# Designing an antibody against a DUF1540 domain-containing protein

The target is a bacterial DUF1540 domain-containing protein: MACGCGSTNGDGKKICDLVRSKGFEAMPTKVEHTIECTCGKEFKMTQLVQDCPHCGITYAVTPCSSDKKENIASCGENY

The starting antibody Fv, with heavy chain (HC) and light chain (LC) each numbered sequentially, is: VH: QVQLVESGGNVVQPGRSLRLSCTASGFTISDAFMHWVRQAPDKGLEWVAIIRVVESMKFYADSVKGRFTISRDNSKDTLYLQMNSLRAEDTAVYYCAKQTDPDTGSRAMDVWGQGTTVTVSS VL: DIQMTQSPSTLSASVGDRVTITCRASQSIYRELAWYQQKPGKAPKLLIYKASNLQSGVPSRFSGSGSGTEFTLTISGLQPDDFATYYCQQDLDWYTFGQGTKVEIK

Co-folded model of the target and the binder:
């Protein structure tokens, strides 16, 4: 699958919109990540768009960038 | 099996308050995102409120914000909806609902109670 | 706010028919849509989540499709148990239900 990574400058909503527009939201990340959510809890991120199971904050990453935790961005409390 | 049972619905006058309860069995209520959804007579469904696993994460539809408060008592596995300043348009059957498990990737509501009826009339 | 419009409002059908219900969103909701069934005096029951995923325990005659702004629920080979009202719901940006589609016996 061709990597369609454009720069979103860390804007999580733009990343989330991009990934969802391509239908990739349930695609696995290249590597499983442990996310330290801003709610203070941790969760395992395994898909390109995923909600924190504790507080519901949505996180997103593009397919090309999904091998590195620092590329994962917050999309909001319910997006 | 997983069940939700609402109670506390009543006939009340406008401006009064009412508290609804929803008792969960077959799962721990504090481990799930929980919702209230209402349905006016012969009308469709309207989302009202959510409380998440992080208890401070409470959100409301604009139509009830400032008047309704969602809460829970984890020791009783019970969800509450405190309804203040009730209006005629709050007349509805009130359902509590459990959001699907996070591993589904979905925000849909997979378990519903049978509802409790609130009538606000003079 | 994202608005959800269903069509038709009421649909008459016979047992064995193929029934299609449409749900339209006022803006793209991608695949963030659920379908529910509700019978009179009963609670809603989840049928489909994420536009096309069949909920556990729901008969395979139910299917969902669509993305973006237009979605369909299809019942292939309508059964007596399927006469009910059906609601779509977006869950991208909070929660909004369609107004419902009543499927009744012809």
């Amino acid at each position: 699958m061709a990597c369609g990574c454009g720069s979103t400058n860390g804007d999580g909503k733009k990343i989330c919109d991009l990934v969802r527009s391509k239908g990739f939201e349930a695609m696995p990340t290249k590597v499983e990540h442990t996310i330290e959510c801003t709610c203070g809890k941790e969760f395992k991120m395994t898909q390109l768009v995923q909600d924190c199971p504790h507080c519901g904050i949505t996180y997103a990453v593009t397919p090309c960038s999904s091998d590195k935790k620092e590329n994962i961005a917050s999309c909001g409390e319910n997006y | 099996q997983v069940q939700l049972v609402e109670s506390g619905g009543n006939v009340v006058q406008p401006g009064r308050s009412l508290r609804l309860s929803c008792t969960a069995s077959g799962f721990t209520i504090s481990d799930a995102f929980m919702h209230w959804v209402r349905q006016a007579p012969d009308k469709g469904l309207e989302w009202v409120a959510i409380i998440r696993v992080v208890e401070s994460m409470k959100f409301y539809a604009d139509s009830v914000k400032g008047r309704f408060t969602i809460s829970r008592d984890n020791s009783k596995d019970t969800l509450y909806l405190q309804m203040n300043s009730l209006r005629a348009e709050d007349t509805a059957v009130y359902y509590c609902a459990k959001q699907t498990d996070p591993d589904t990737g979905s925000r849909a509501m997979d378990v519903w109670g049978q509802g409790t009826t609130v009538t606000v009339s003079s | 706010d994202i608005q959800m419009t269903q069509s038709p409002s009421t649909l008459s059908a016979s047992v064995g028919d193929r029934v299609t219900i449409t749900c339209r969103a006022s803006q793209s909701i991608y695949r963030e849509l659920a379908w529910y069934q509700q019978k009179p005096g009963k609670a809603p029951k989840l049928l489909i989540y994420k536009a096309s995923n069949l909920q556990s325990g729901v008969p395979s005659r139910f299917s969902g499709s669509g993305s973006g702004t237009e979605f369909t629920l299809t019942i292939s080979g309508l059964q007596p148990d399927d006469f009910a009202t059906y609601y779509c719901q977006q869950d991208l940006d909070w929660y909004t239900f369609g107004q419902g589609t009543k499927v009744e016996i012809k």

Every structure and binding outcome here comes from computation, and none has been measured.

Design 1. We begin with HC Val54Tyr + HC Arg107Lys. Val54, in CDR-H2, rests against target Cys39, His54 and Cys55, with a backbone hydrogen bond to His54. Arg107, in CDR-H3, forms a salt bridge with target Asp51 and hydrogen bonds to Thr58 and the Tyr79 backbone. The result is a far poorer predicted binder than the start, which remains the incumbent, our best so far. No reliable complex emerges. Tyrosine may be too bulky, or lysine may fail to replace arginine's branched hydrogen bonding.

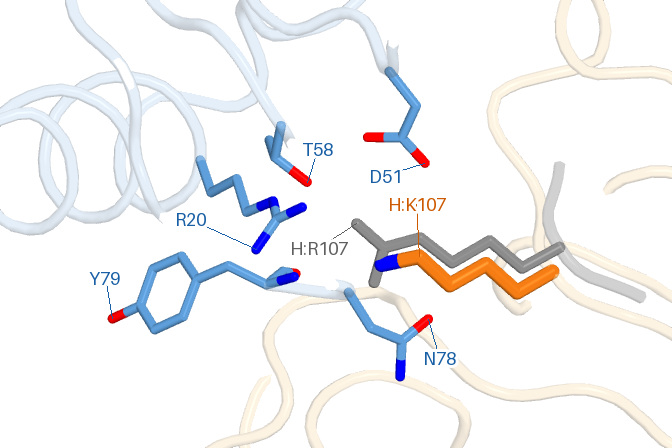
HC Arg107Lys near target Arg20, Asp51, Thr58 and Tyr79, with the old side chain gray, the new one orange and target residues blue. Only one of the repeated predictions is pictured each time, with dashes for its possible hydrogen bonds; only those that persist from model to model count as bonds in the text.

Design 2. Next comes HC Arg52Lys + HC Gly105Asn. Arg52 lies against target Cys55 and Gly56, hydrogen bonding to Asn78 and the backbones of Cys55 and Glu77. Gly105 makes no lasting contact. This is a better predicted binder and becomes the incumbent. Lys52 keeps only the Cys55 contacts, and LC Glu32 loses its salt bridge to target Arg20. Asn105, however, hydrogen bonds to target Gln47 and the Val49 backbone and touches Gln50. That new polar foothold plausibly outweighs the losses, though the substitutions arrive together.

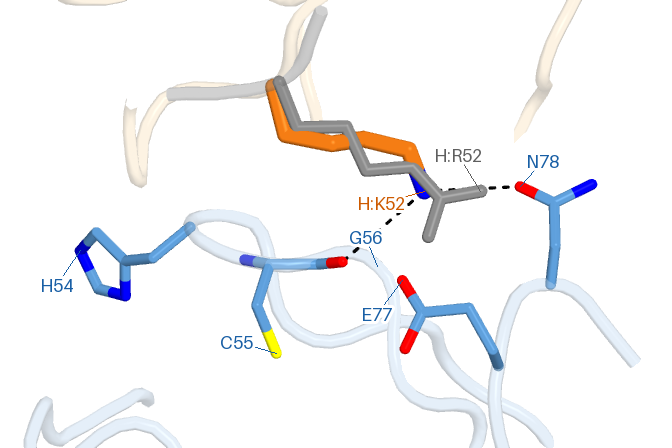
HC Arg52Lys beside target Cys55, Gly56, Glu77 and Asn78.

Design 3. Now consider HC Val53Phe + LC Leu92Ala. Val53 sits against target His54, their backbones hydrogen bonded, while Leu92 only grazes target Arg20, Asn78 and Tyr79. The pair is predicted to be very harmful, and we keep the incumbent. With no trustworthy pose, we can only suspect that phenylalanine crowds the backbone pairing or that alanine removes useful support.

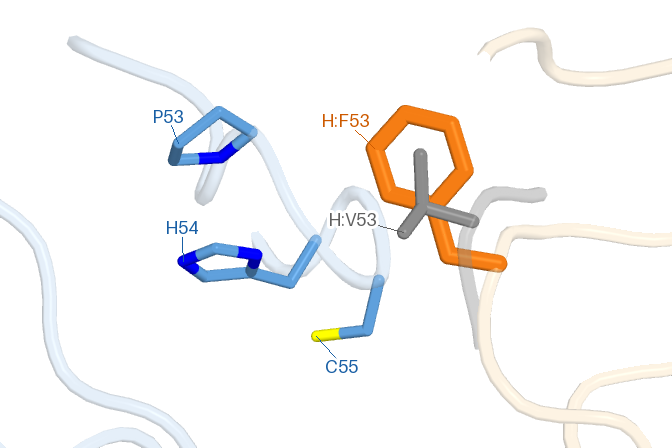
HC Val53Phe beside target Pro53, His54 and Cys55.

Design 4. HC Phe59Leu + LC Tyr30Thr replaces the aromatic rings that lean on target Glu77 and on target Arg20 and Ser21, respectively. We get a much poorer predicted binder and discard it. It has no convincing placement on the target. Smaller side chains may leave these surfaces uncovered, but we cannot tell which loss matters.

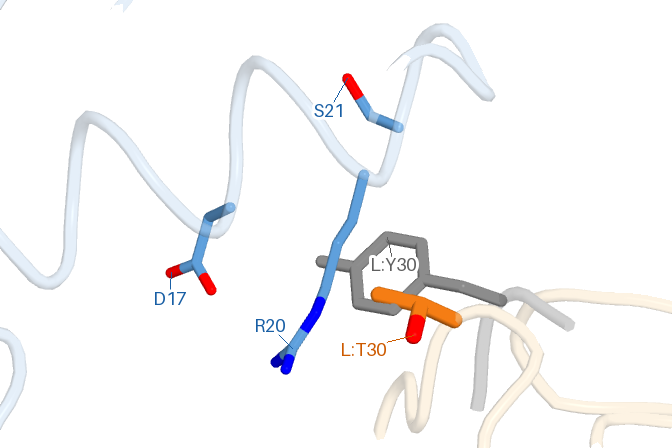
LC Tyr30Thr near target Asp17, Arg20 and Ser21.

Design 5. HC Met57Lys changes a CDR-H2 residue that touches target Cys55 and Glu77. The substitution is predicted to be helpful and joins the incumbent. Lysine still contacts Cys55 and now forms a salt bridge with Glu77. Its hydrocarbon stem apparently does methionine's job, while its positive tip complements the acid.

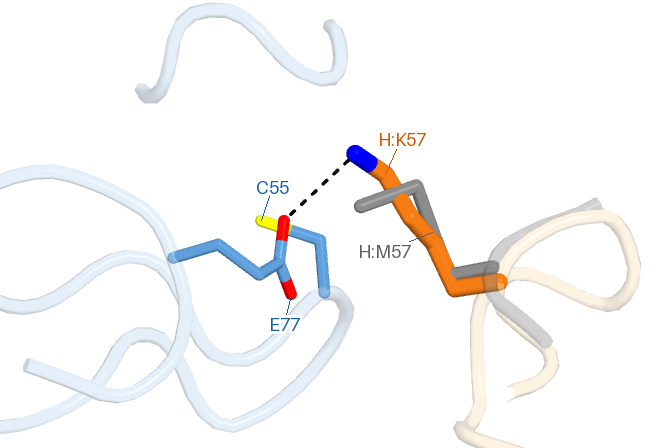
HC Met57Lys beside target Cys55 and Glu77.

Design 6. With LC Asn53Tyr we move to CDR-L2, where the asparagine has no persistent target contact. This change is predicted to be harmless but brings no clear gain, so the incumbent stands. Tyrosine makes no lasting contact either, probably because the position lies outside the interface.

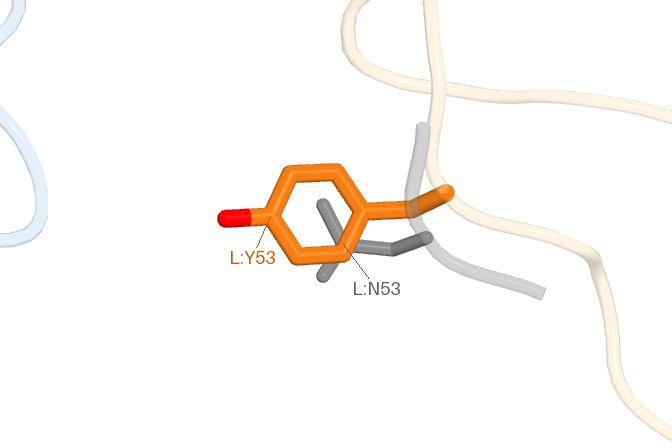
LC Asn53Tyr, with no target residue close enough to draw.

Design 7. HC Asn105Asp alters the residue that hydrogen bonds to target Gln47 and the Val49 backbone and touches Gln50. On its own, it is predicted to be severely harmful, and Asn105 stays. No credible complex forms. Aspartate has nearly the same shape, so chemistry is the likely cause: it cannot donate a side-chain hydrogen bond, and it brings negative charge toward target Glu25 and Asp51.

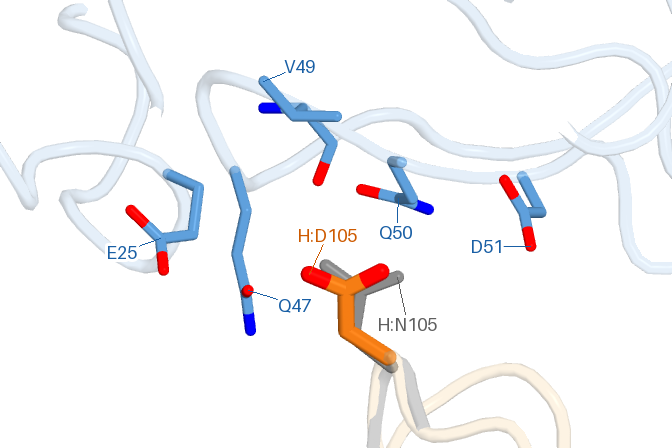
HC Asn105Asp laid onto the earlier design's pose, near target Glu25, Gln47, Val49, Gln50 and Asp51.

Design 8. We turn to HC Val54Ala + HC Pro102Asn. Val54 touches target Cys39, His54 and Cys55, and Pro102 meets target Pro53. This design is a poorer predicted binder and is set aside. Both new residues keep the same partners, including the backbone bond to His54, so the contacts do not explain the drop. Looser packing or a more flexible CDR-H3 could contribute.

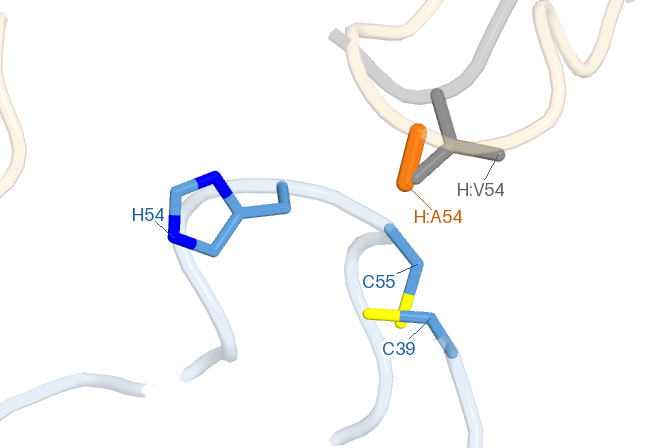
HC Val54Ala beside target Cys39, His54 and Cys55.

Design 9. HC Val54Tyr + LC Trp94Ala revisits that valine and changes the tryptophan lying against target Asn78. The combination is predicted to be strongly harmful, leaving the incumbent in place. Tyr54 adds contact with target Lys41 and a hydrogen bond to the Cys39 backbone, but Ala94 loses touch with the target. HC Lys52 and HC Lys57 also stop packing against target Cys55, and LC Leu92 against target Arg20. The antibody may be shifting, through either substitution.

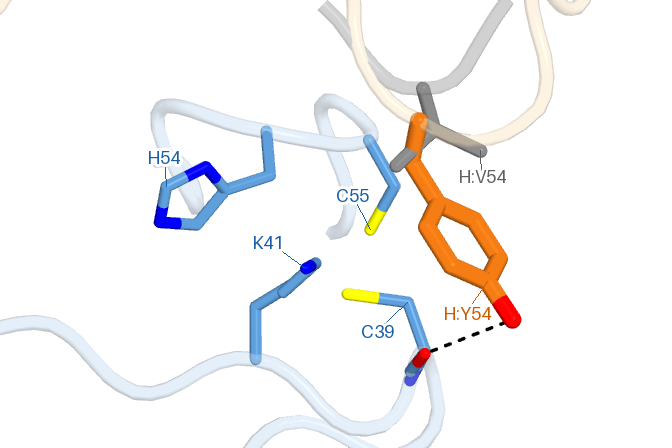
HC Val54Tyr among target Cys39, Lys41, His54 and Cys55.

Design 10. Here we try HC Phe33Trp + LC Arg31Asn. Phe33, in CDR-H1, covers target Pro53, His54 and Gly56, while Arg31 only brushes target Arg20, Gly23 and Glu25. Out comes a far poorer predicted binder, which we drop. Trp33 hydrogen bonds to the Pro53 backbone but loses His54, and Asn31 hydrogen bonds to Glu25. The larger ring may fit less well, or Arg31's charge may be missed near Glu25.

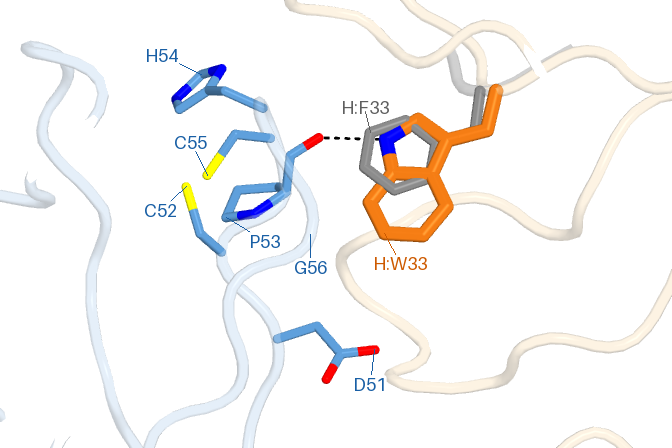
HC Phe33Trp beside the target stretch from Asp51 to Gly56.

Design 11. In HC Asp103Thr + LC Asp93Arg, the HC aspartate scarcely reaches target Gln47, and the LC aspartate has no stable contact. Together they are predicted to be helpful, giving a new incumbent. Thr103 remains marginal, while Arg93 lies against target Tyr79 and hydrogen bonds to its side chain and backbone. HC Arg107 also gains a bond to the target's Asn78 backbone. A firmer hold on the target's C-terminal end may outweigh Arg93's proximity to the like-charged Arg20, although shedding negative charge could also help.

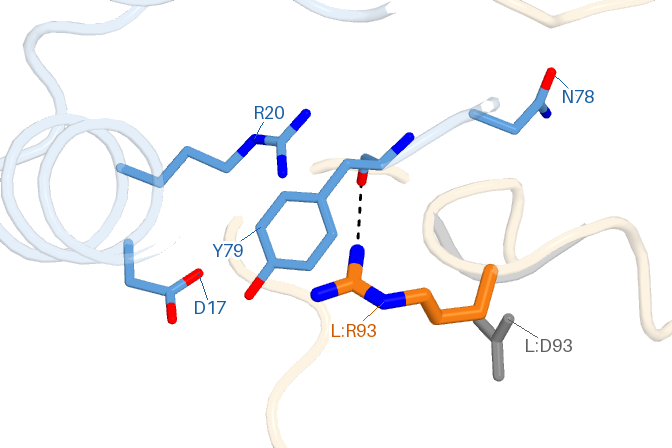
LC Asp93Arg near target Asp17, Arg20, Asn78 and Tyr79.

Design 12. HC Lys52Ser shortens a residue that touches target Cys55 and hydrogen bonds to Asn78. The serine version is a poorer predicted binder, so lysine stays. Ser52 keeps Cys55 and bonds to the His54 backbone, but no longer reaches Asn78. HC Arg107 switches from that asparagine's backbone to its side chain. Length seems useful at position 52, where both arginine and lysine can span the gap.

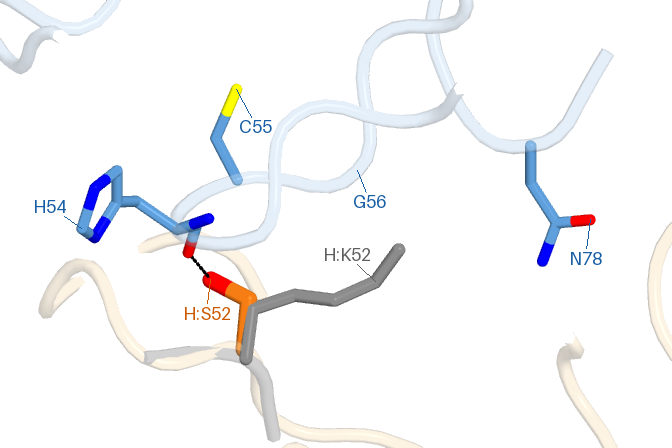
HC Lys52Ser near target His54, Cys55, Gly56 and Asn78.

Design 13. HC Phe33Asn + LC Arg31Gln again changes the ring over target Pro53, His54 and Gly56 and the arginine skimming target Arg20, Gly23 and Glu25. The pair is predicted to be highly harmful and is not kept. No dependable pose results. Together with design 10, this suggests that phenylalanine's size and nonpolar face suit the site, but both designs also remove Arg31, so the cause stays open.

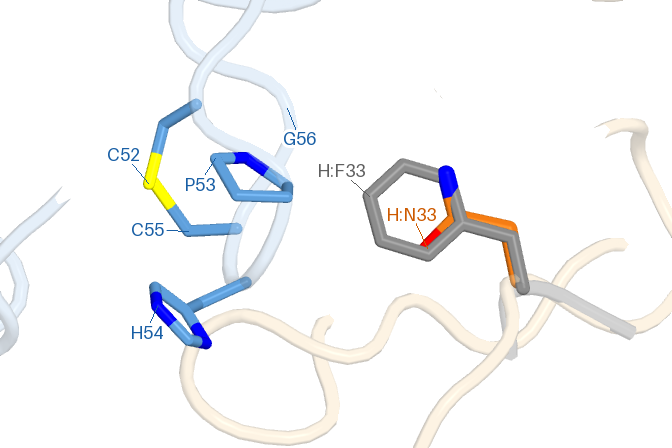
HC Phe33Asn laid onto the earlier design's pose, beside target Cys52 through Gly56.

Design 14. LC Tyr30Lys replaces the CDR-L1 ring resting on target Arg20 and Ser21. This yields a poorer predicted binder, and the incumbent holds. Lysine touches both residues and also Asp17, without a salt bridge. A broad, neutral ring probably suits this helix better than a flexible positive chain beside Arg20.

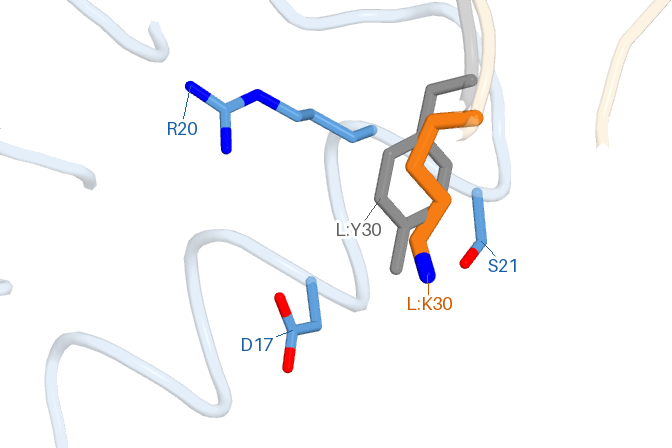
LC Tyr30Lys against target Asp17, Arg20 and Ser21.

Design 15. LC Arg93Asn changes the residue that packs against and hydrogen bonds to target Tyr79. The substitution is predicted to be harmful, so we retain arginine. Asn93 merely grazes target Asn78, and HC Arg107 loses its bond to the Asn78 backbone. New contacts from HC Phe33 and HC Lys52 to target Cys55 evidently do not compensate. This supports a real contribution from Arg93 in design 11, probably through its reach and charge.

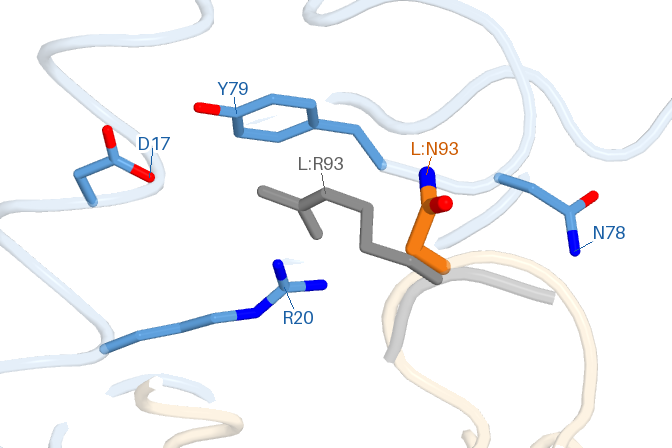
LC Arg93Asn near target Asp17, Arg20, Asn78 and Tyr79.

The best overall is design 11, a far better predicted binder than the start, with a confidently modelled interface. It carries HC Arg52Lys + HC Met57Lys + HC Asp103Thr + HC Gly105Asn + LC Asp93Arg.

Its sequence is: VH: QVQLVESGGNVVQPGRSLRLSCTASGFTISDAFMHWVRQAPDKGLEWVAIIKVVESKKFYADSVKGRFTISRDNSKDTLYLQMNSLRAEDTAVYYCAKQTDPTTNSRAMDVWGQGTTVTVSS VL: DIQMTQSPSTLSASVGDRVTITCRASQSIYRELAWYQQKPGKAPKLLIYKASNLQSGVPSRFSGSGSGTEFTLTISGLQPDDFATYYCQQDLRWYTFGQGTKVEIK

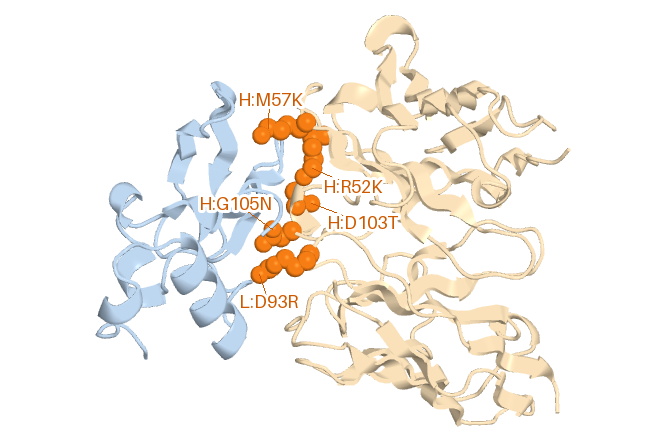
The final complex, with the target pale blue, the antibody pale orange and side chains that differ from the start as orange spheres.

So what does this target want? Around its Pro53 to Gly56 stretch, the predictions favor keeping the nonpolar HC Phe33, Val53, Val54 and Pro102, with both valines bonded through the backbone to target His54. HC Arg107 pairs with target Asp51, and HC Phe59 and LC Trp94 cover target Glu77 and Asn78. Evidence for all these comes only from paired substitutions.

Single substitutions speak more clearly. The predictions favor long, positive side chains toward the target's C-terminal end: HC Lys57 for Glu77, HC Lys52 for Asn78 and LC Arg93 for Tyr79. They also favor the neutral amide of HC Asn105 by target Gln47 and Val49, and the ring of LC Tyr30 on target Arg20 and Ser21. They argue against an acid at HC 105, lysine at LC 30, short side chains at HC 52 or LC 93 and, more tentatively, larger rings crowded around target His54.